# Fitting a helical minibinder to a secreted actinomycete protein

A tryptophan sits at the N-terminal tip of the target, the only aromatic side chain in the binding site. Beyond it runs a helical surface rich in leucine and methionine, followed by a stretch crowded with arginines. The target is a secreted protein from Actinomycetes, possibly a single domain of it, and the binder is a 65-residue minibinder with two helices.

Target sequence: MWTTLAPLIGVLLGGLMSMLAQRSAGRAVERGEARRSVRELAEARRNERLTHLIAFLSAVQEAERVAVDRYHHNLADEQWQARASQVLDSVWVTQKTIHVLCASEVSEAARSLAWAVQEVIRKGPEDPGEPQDEKVWAHIRPSRQAFLDLVRDQLS

Starting binder: SSPGEQRAIRRAIRALRAAERELEAMLREVEEEGDPDDPDDVEFKADLESVLSLVRSLIAALEAM

Computed backbone of the complex, before any changes:
């Protein structure tokens, strides 16, 4: 978490110090530059949110692929188990970053989607040895759609 | 986390708290002196609120570490 937040904090504090120096000069041109600096920081916040929302969706997509691959590999396969653990860690790390950067509704929707993906990976197929791709998608789809609807609203 | 990391976190919180106070002062200025019918002042206020929200979220996240 610190390694994710530290660069953001550095850029934010650097921009704020620049803004404060411009504001303290007291001239109309430099007051306008301070306002533009605040605008740029607000825009950077929006871009950072988008970057981490995309990272979360990418992690979820990979976890969905791992869930589907379960039918095509031995469930006791150590390589599959290691891959499943890795993608779930990525899903939860990215969800926690969304919790810091995004509105509570977006964060809760991301959390619900993360749980849905984790549940499918941990529980596995109901009928071992049969293709269950459609059951994986059907289980995740409501949470995925709810999340995407909120992201669309937050970006408009 | 390491002792060096914890010291960096505490320094970051202090700097963010100082930035928070300056942003709050700017927000009070625009609320008191700004024109609520001027789109430029409305937008500047919204931009300040957005940056202040981020600063507060970062402080909360760091304090939870």

All structures and binding outcomes here are computed predictions, and none comes from an assay.

At the start, the binder's first helix runs from target W2 past L13 and L20 to R23. Its second helix returns along target R35, V38 and R45, ending near W2 again. Each step makes several mutations in the template, meaning the best design so far, and they carry forward only if the variant becomes the new template.

## Step 1. Positions 16 and 48

Mutating L to I at position 16 and L to E at position 48 is predicted to impair binding severely. In the template, binder L16 rests against target I9 and L13, and binder L48 against target V38. The variant cannot be placed reliably, so its contacts are unknown. A carboxylate beside valine is a plausible cost, as is β-branched isoleucine within a helix.

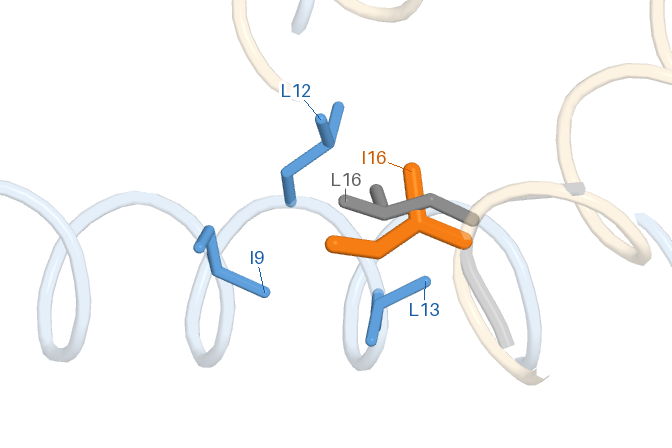
L to I at position 16 is overlaid on the template's pose near target I9, L12 and L13, with the old side chain gray, the new one orange and target residues blue. Dashes in these pictures mark polar contacts in a single prediction; the discussion ignores those that don't recur across predictions.

## Step 2. Positions 19 and 50

A to D at position 19, together with S to A at position 50, is predicted to impair binding. Binder A19 grazes target L16 in the template, while binder S50 hydrogen-bonds to target R45. No dependable complex emerges for the variant. Aspartate may be poorly solvated beside the leucine, and alanine lacks the serine hydroxyl, but these effects are not separated.

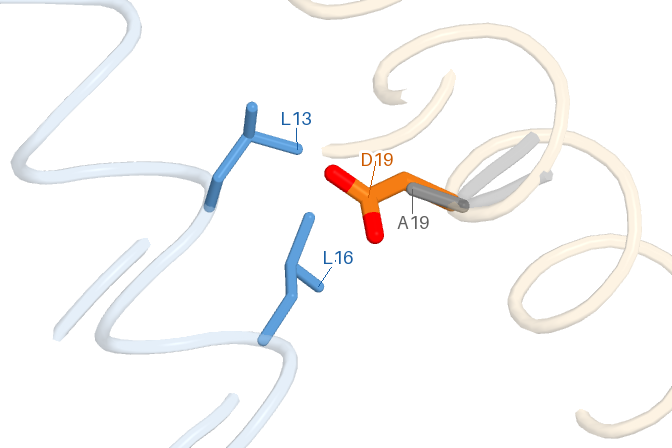
A to D at position 19 is overlaid on the template's pose beside target L13 and L16.

## Step 3. Positions 12 and 30

The mutations are A to E at position 12 and V to F at position 30, and they are predicted to impair binding greatly. Binder A12 lies against target W2, and binder V30 only brushes target R35. With the variant's placement uncertain, one inference is that glutamate brings too much bulk and charge to the tryptophan patch. The larger phenylalanine could also interfere.

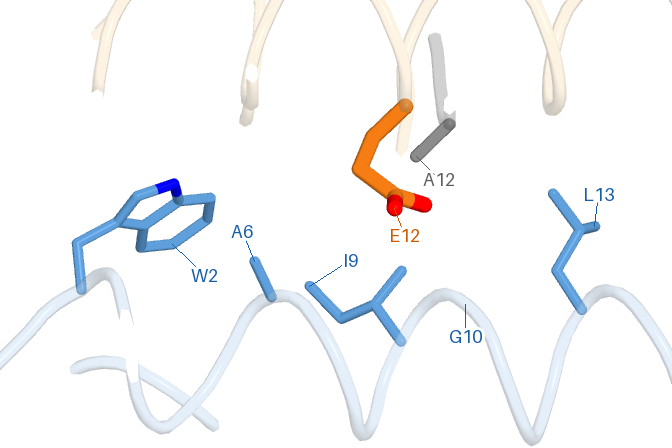
A to E at position 12 is shown with target W2, I9 and L13.

## Step 4. Positions 51 and 55

With V to W at position 51 and V to Q at position 55, predicted binding is heavily impaired. Both valines are on the second helix, where V51 meets target L41 and A42 and V55 lightly contacts target L12 and L16. The variant has no trustworthy pose. Tryptophan probably crowds a space suited to valine, while glutamine would put an amide beside leucines.

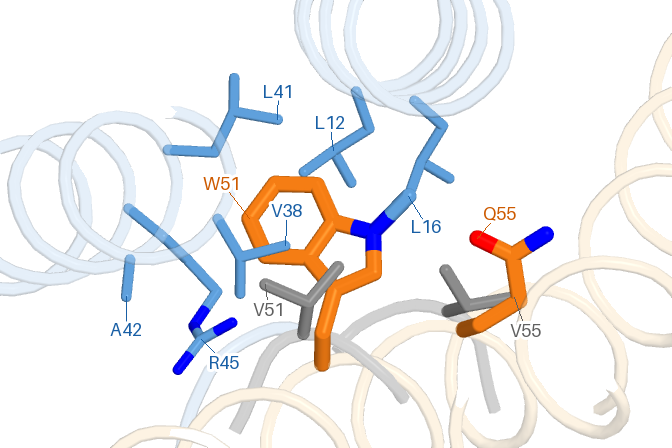
V to W at position 51 and V to Q at position 55 appear among target L12, L16, L41 and A42.

## Step 5. Positions 47 and 54

Changing D to E at position 47 and L to R at position 54 is predicted to impair binding sharply. Binder D47 forms a salt bridge with target R39 and touches V38 and A42, while binder L54 contacts target L12 and R45. The new contacts cannot be assigned. Arginine may be repelled by target R45, and the longer glutamate may misplace the bridging charge.

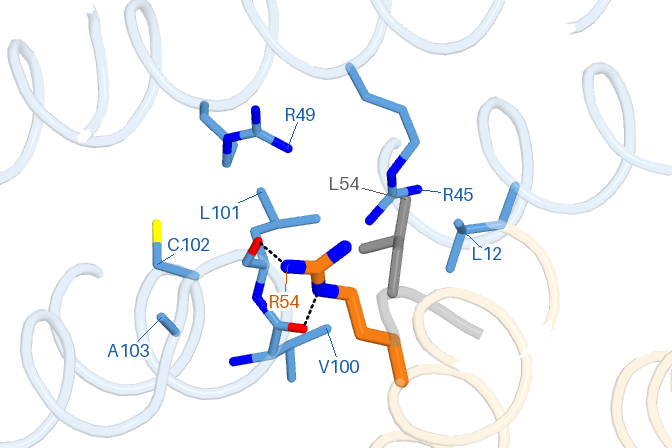
L to R at position 54 is drawn with target L12, R45, R49, V100 and L101.

## Step 6. Positions 23 and 53

L to H at position 23 and S to D at position 53 are predicted to leave binding about the same. Binder L23 contacts target L16, whereas H23 only skims target M19, V38 and L41. Binder D53 sits more closely against target R45 than serine does. Elsewhere, binder M26 reaches target V38, but binder E29 loses its salt bridge to target R23. Gains and losses may cancel, and the starting design remains the template.

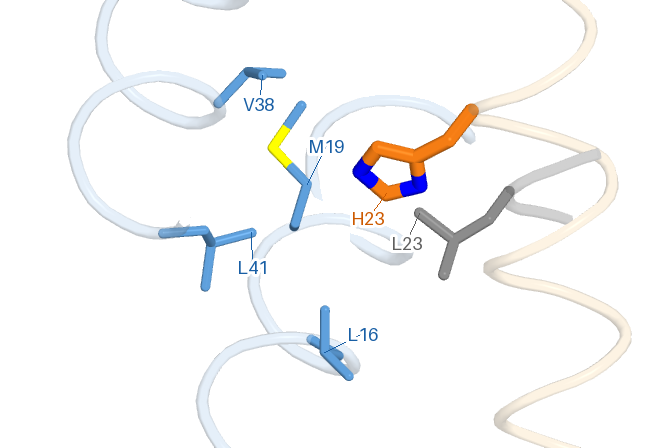
L to H at position 23 is shown with target L16, M19, V38 and L41.

## Step 7. Positions 26, 48 and 50

Together, M to Y at position 26, L to T at position 48 and S to A at position 50 are predicted to improve binding. Binder Y26 keeps methionine's contacts with target M19 and R23 and adds V38, from which the smaller binder T48 largely withdraws. Binder A50 loses the side-chain hydrogen bond to target R45 but keeps the backbone one and lies against that arginine. The tyrosine ring may help by spanning target M19 and V38, although no mutation is isolated. All three enter the template.

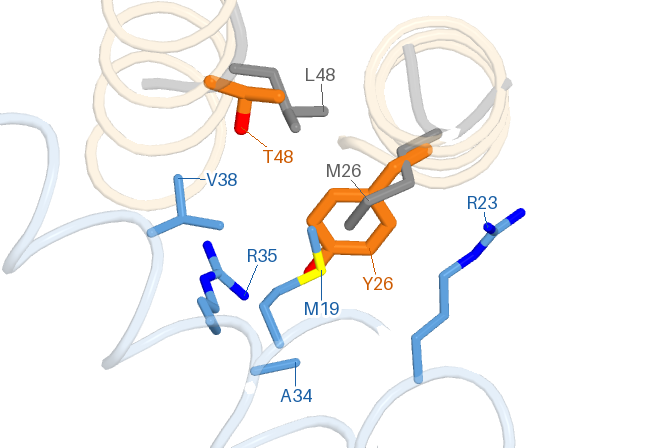
M to Y at position 26 and L to T at position 48 appear with target M19, R23, A34 and V38.

## Step 8. Positions 19 and 22

Mutating A to L at position 19 and E to I at position 22 is predicted to improve binding. Where alanine hardly reaches the target, binder L19 engages target L12, L16 and M19. Binder I22 gives up glutamate's salt bridge to target R23, retains L20 and adds M19. Nearby, binder A18 gains target L16 as binder L23 loses it, and binder Y26 trades target R23 for A34. Fuller coverage of the nonpolar surface is the likely benefit, and both mutations carry forward.

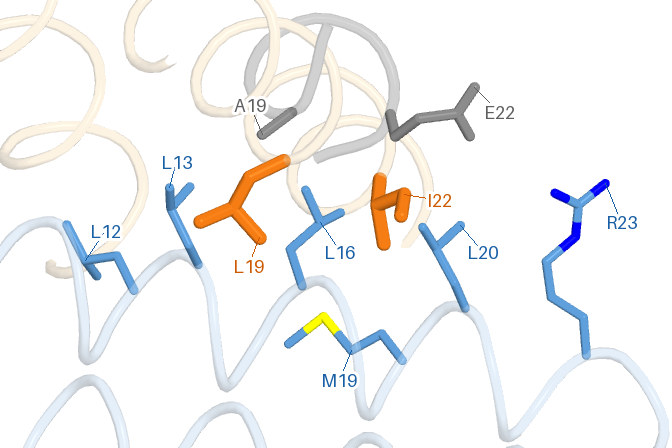
A to L at position 19 and E to I at position 22 are drawn with target L12, L16, M19, L20 and R23.

## Step 9. Positions 26 and 57

Y to M at position 26, paired with S to A at position 57, is predicted to impair binding markedly. Binder Y26 spans target M19, A34 and V38, while binder S57 makes only glancing contact with target V100. The variant finds no reliable placement. Losing the ring seems the likelier cause, though the serine mutation may contribute.

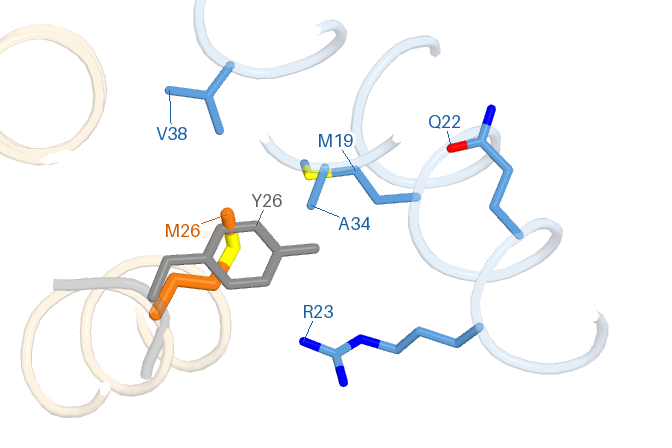
Y to M at position 26 is shown with target M19, A34 and V38.

## Step 10. Positions 5, 8 and 19

This step combines E to A at position 5, A to G at position 8 and L to K at position 19, and is predicted to impair binding severely. The binder adopts a different pose. Its positions 5 and 8 lose target W2 and find no lasting partner, and K19 meets target L13 and M17 instead of L12, L16 and M19. Glycine may loosen the helix, and lysine's charge probably disfavors the nonpolar site that leucine fills.

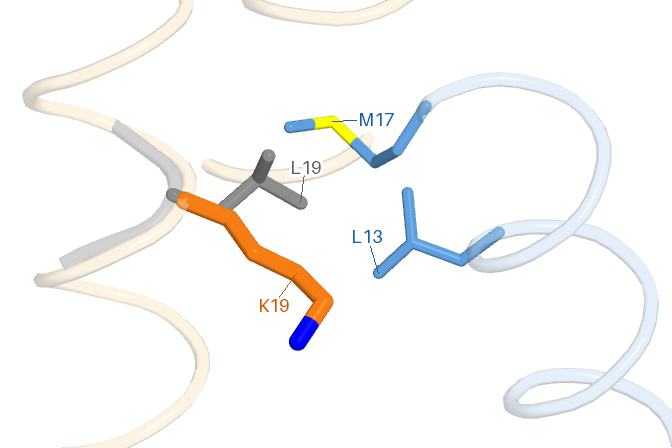
L to K at position 19 appears beside target L13 and M17, with the old binder overlaid on the new pose.

## Step 11. Positions 19 and 50

After L to A at position 19 and A to L at position 50, predicted binding is greatly impaired. In a changed pose, binder A19 touches target M17 in place of L12, L16 and M19, and binder L50 has no stable contact where alanine meets target R45. Earlier templates hold their pose with A19, so added bulk at position 50 may compound the loss of leucine at 19.

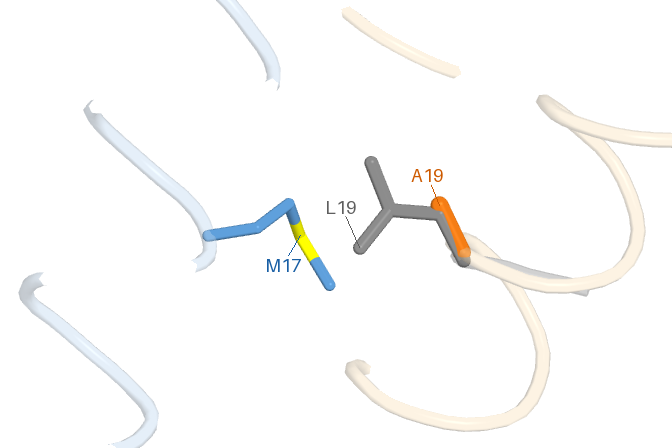
L to A at position 19 appears beside target M17, with the old binder overlaid on the new pose.

## Step 12. Positions 22 and 48

I to Y at position 22 and T to F at position 48 are predicted to impair binding strongly. Binder I22 covers target M19 and L20, and binder T48 just reaches target V38. The variant's arrangement is too uncertain to read. Either ring may be too bulky for its site, which would keep the helices from settling onto the target.

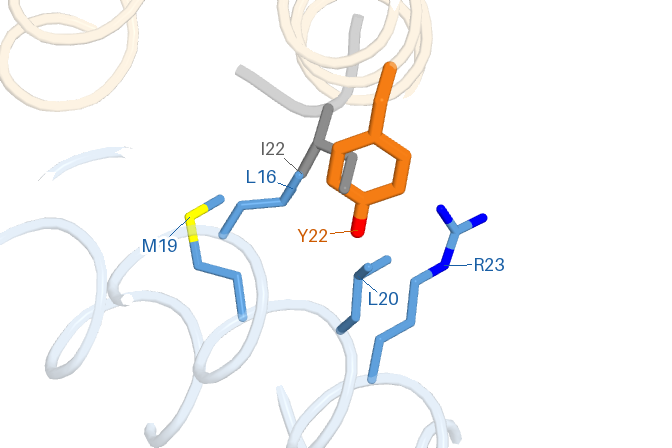
I to Y at position 22 is drawn with target L16, M19, L20 and R23.

## Step 13. Positions 44 and 47

Changing F to L at position 44 and D to Q at position 47 is predicted to impair binding sharply. Binder F44 lies against target R35 and V38, while binder D47 pairs with target R39 and touches A42. No credible pose remains. Leucine lacks a flat face to lay along arginine and glutamine cannot form a salt bridge, so either could be responsible.

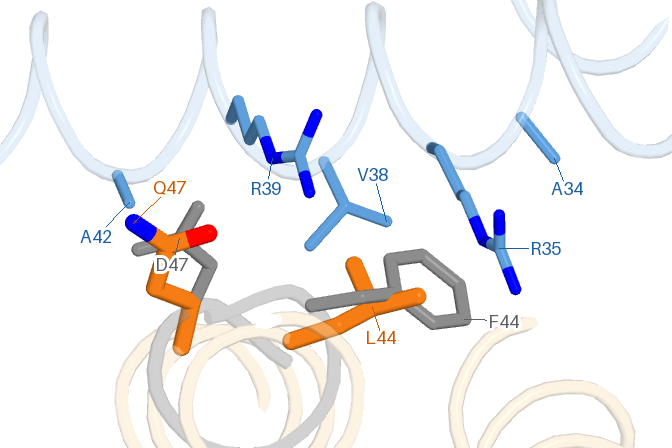
F to L at position 44 and D to Q at position 47 are shown with target R35, V38, R39 and A42.

## Step 14. Positions 44, 61 and 62

The set of F to L at position 44, A to V at position 61 and L to E at position 62 is predicted to impair binding heavily. Besides removing the ring next to target R35 and V38, it alters binder A61, against target V100, and binder L62, against target W2 and I9. The variant cannot be positioned with confidence. Glutamate looks ill suited to the tryptophan patch, so the cost of L44 itself remains unresolved.

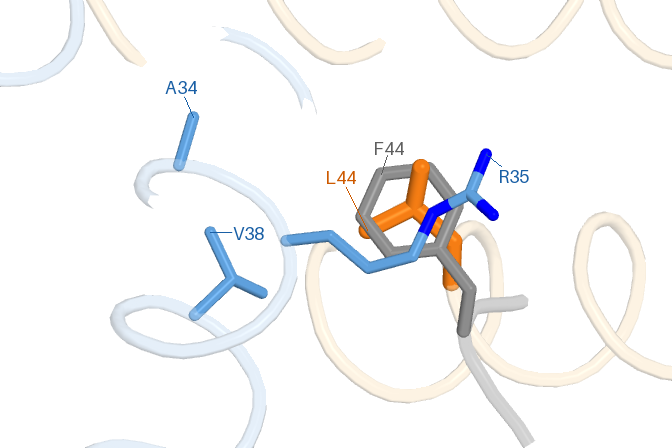
F to L at position 44 is shown with target A34, R35 and V38.

## Step 15. Positions 19 and 22

L to D at position 19 with I to E at position 22 is predicted to impair binding severely. The template's side chains cover target L12, L16, M19 and L20, and the acidic pair yields no dependable complex. Since earlier templates accommodate E22, suspicion falls mainly on D19, which would have to shed water to sit among nonpolar residues.

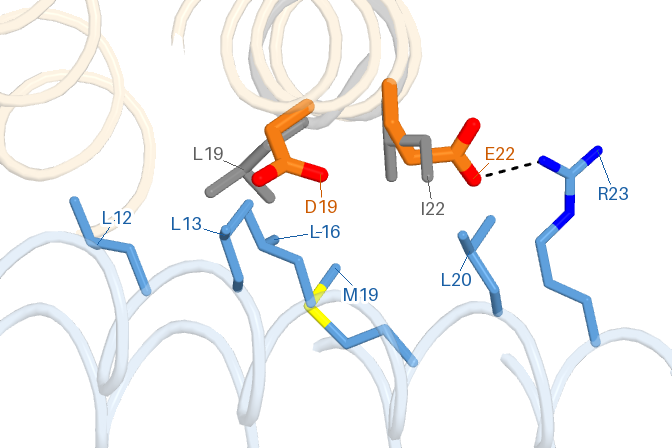
L to D at position 19 and I to E at position 22 appear with target L12, L16, M19 and L20.

## Step 16. Positions 9 and 23

Mutating I to R at position 9 and L to N at position 23 is predicted to impair binding greatly. Binder I9 leans on target W2, binder L23 grazes target V38, and the variant's contacts are uncertain. Polar histidine is tolerated at position 23 in step 6, which points toward the loss of I9, although asparagine may also weaken the helix.

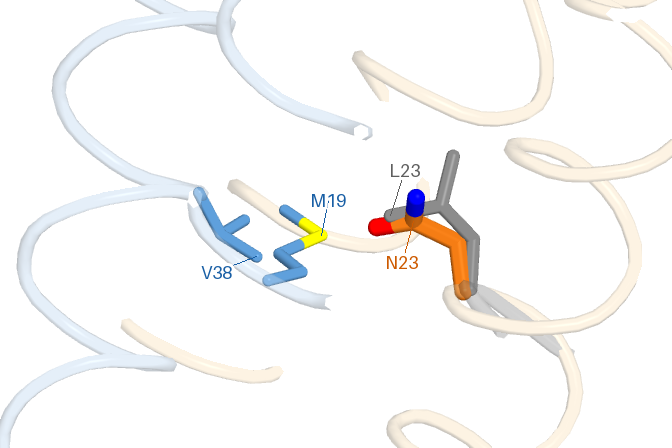
L to N at position 23 is overlaid on the template's pose near target M19 and V38.

## Step 17. Positions 22, 26 and 48

I to E at position 22, Y to L at position 26 and T to V at position 48 are together predicted to impair binding strongly. Binder E22 contacts target L16 and L20 and forms a salt bridge with R23, but leaves M19. Binder L26 scarcely reaches target M19 and V38, and binder L19 also loses target M19. Binder V48 closes on target V38, and binder E29 and E33 gain salt bridges to target R23 and R31, respectively. These gains apparently cannot offset looser packing around target M19.

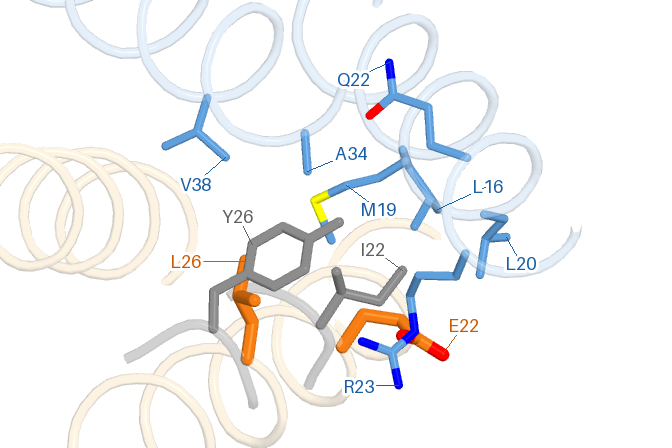
I to E at position 22 and Y to L at position 26 are drawn with target L16, M19, L20, R23 and V38.

## Step 18. Positions 6 and 44

Q to R at position 6 and F to Y at position 44 are predicted to improve binding. Neither residue at position 6 holds a target contact, and binder Y44 meets target R35 and V38 just as phenylalanine does. Elsewhere, binder Y26 gains packing and a hydrogen bond with target E30, while binder D47 loses its packing against target R39 but keeps the salt bridge. Contacts at the mutated positions do not explain the gain. Both mutations join the template.

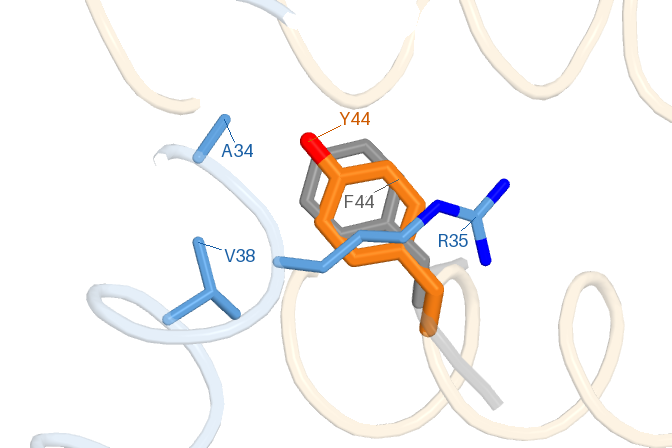
F to Y at position 44 is shown with target A34, R35 and V38.

## Step 19. Positions 19 and 44

With L to M at position 19 and Y to F at position 44, predicted binding is sharply impaired. The pose changes: binder position 19 moves from target L12, L16 and M19 to L13 and M17, and position 44 moves from target R35 and V38 to L20, R23, S24 and R27. Earlier templates accommodate F44, which suggests that leucine's branched shape matters at position 19, beyond being nonpolar.

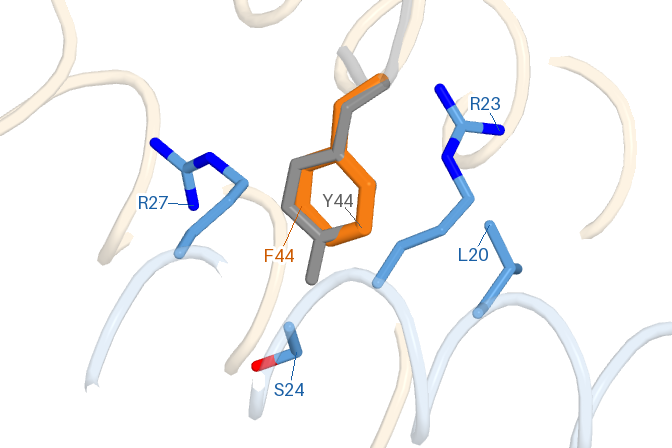
Y to F at position 44 appears with target L20, R23, S24 and R27, with the old binder overlaid on the new pose.

## The resulting design

The template from step 18 is the best overall, with a confidently modelled interface and far better predicted binding than the start. It carries Y26, T48 and A50 from step 7, L19 and I22 from step 8, and R6 and Y44 from step 18.

Final binder: SSPGERRAIRRAIRALRALERILEAYLREVEEEGDPDDPDDVEYKADTEAVLSLVRSLIAALEAM

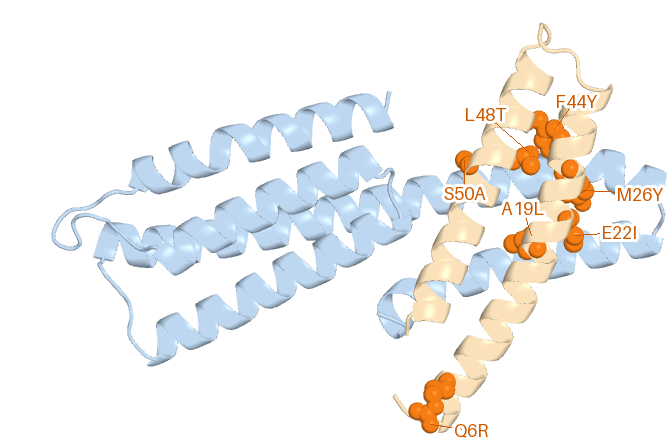
The whole final complex shows the target in pale blue and the binder in pale orange, with side chains that differ from the start as orange spheres.

## What this target wants from a binder

Because the mutations come in groups, preferences at single positions are inferences. On the first helix, the predictions favor branched nonpolar side chains over target L12, L16, M19 and L20, specifically leucine at position 19 and isoleucine at 22. They favor tyrosine at 26, which spans target M19, A34 and V38 and hydrogen-bonds to E30. Around target W2, they favor keeping small binder A8 and A12 alongside aliphatic I9 and L62.

On the second helix, the predictions favor an aromatic ring at position 44 against target R35 and V38, with tyrosine in the best design, and aspartate at 47 opposite target R39. Compact residues suit positions 48, 50 and 51, facing target V38, R45 and the L41–A42 pair, respectively, and leucine at 54 lies against target L8 and R45. Acidic binder E29, E33, D41 and E43 pair with the target's flanking arginines.

The predictions argue against charge at binder positions 9, 12, 19, 48, 54 and 62, against large rings at 22, 48 and 51, and against trading close packing around target M19 for extra salt bridges.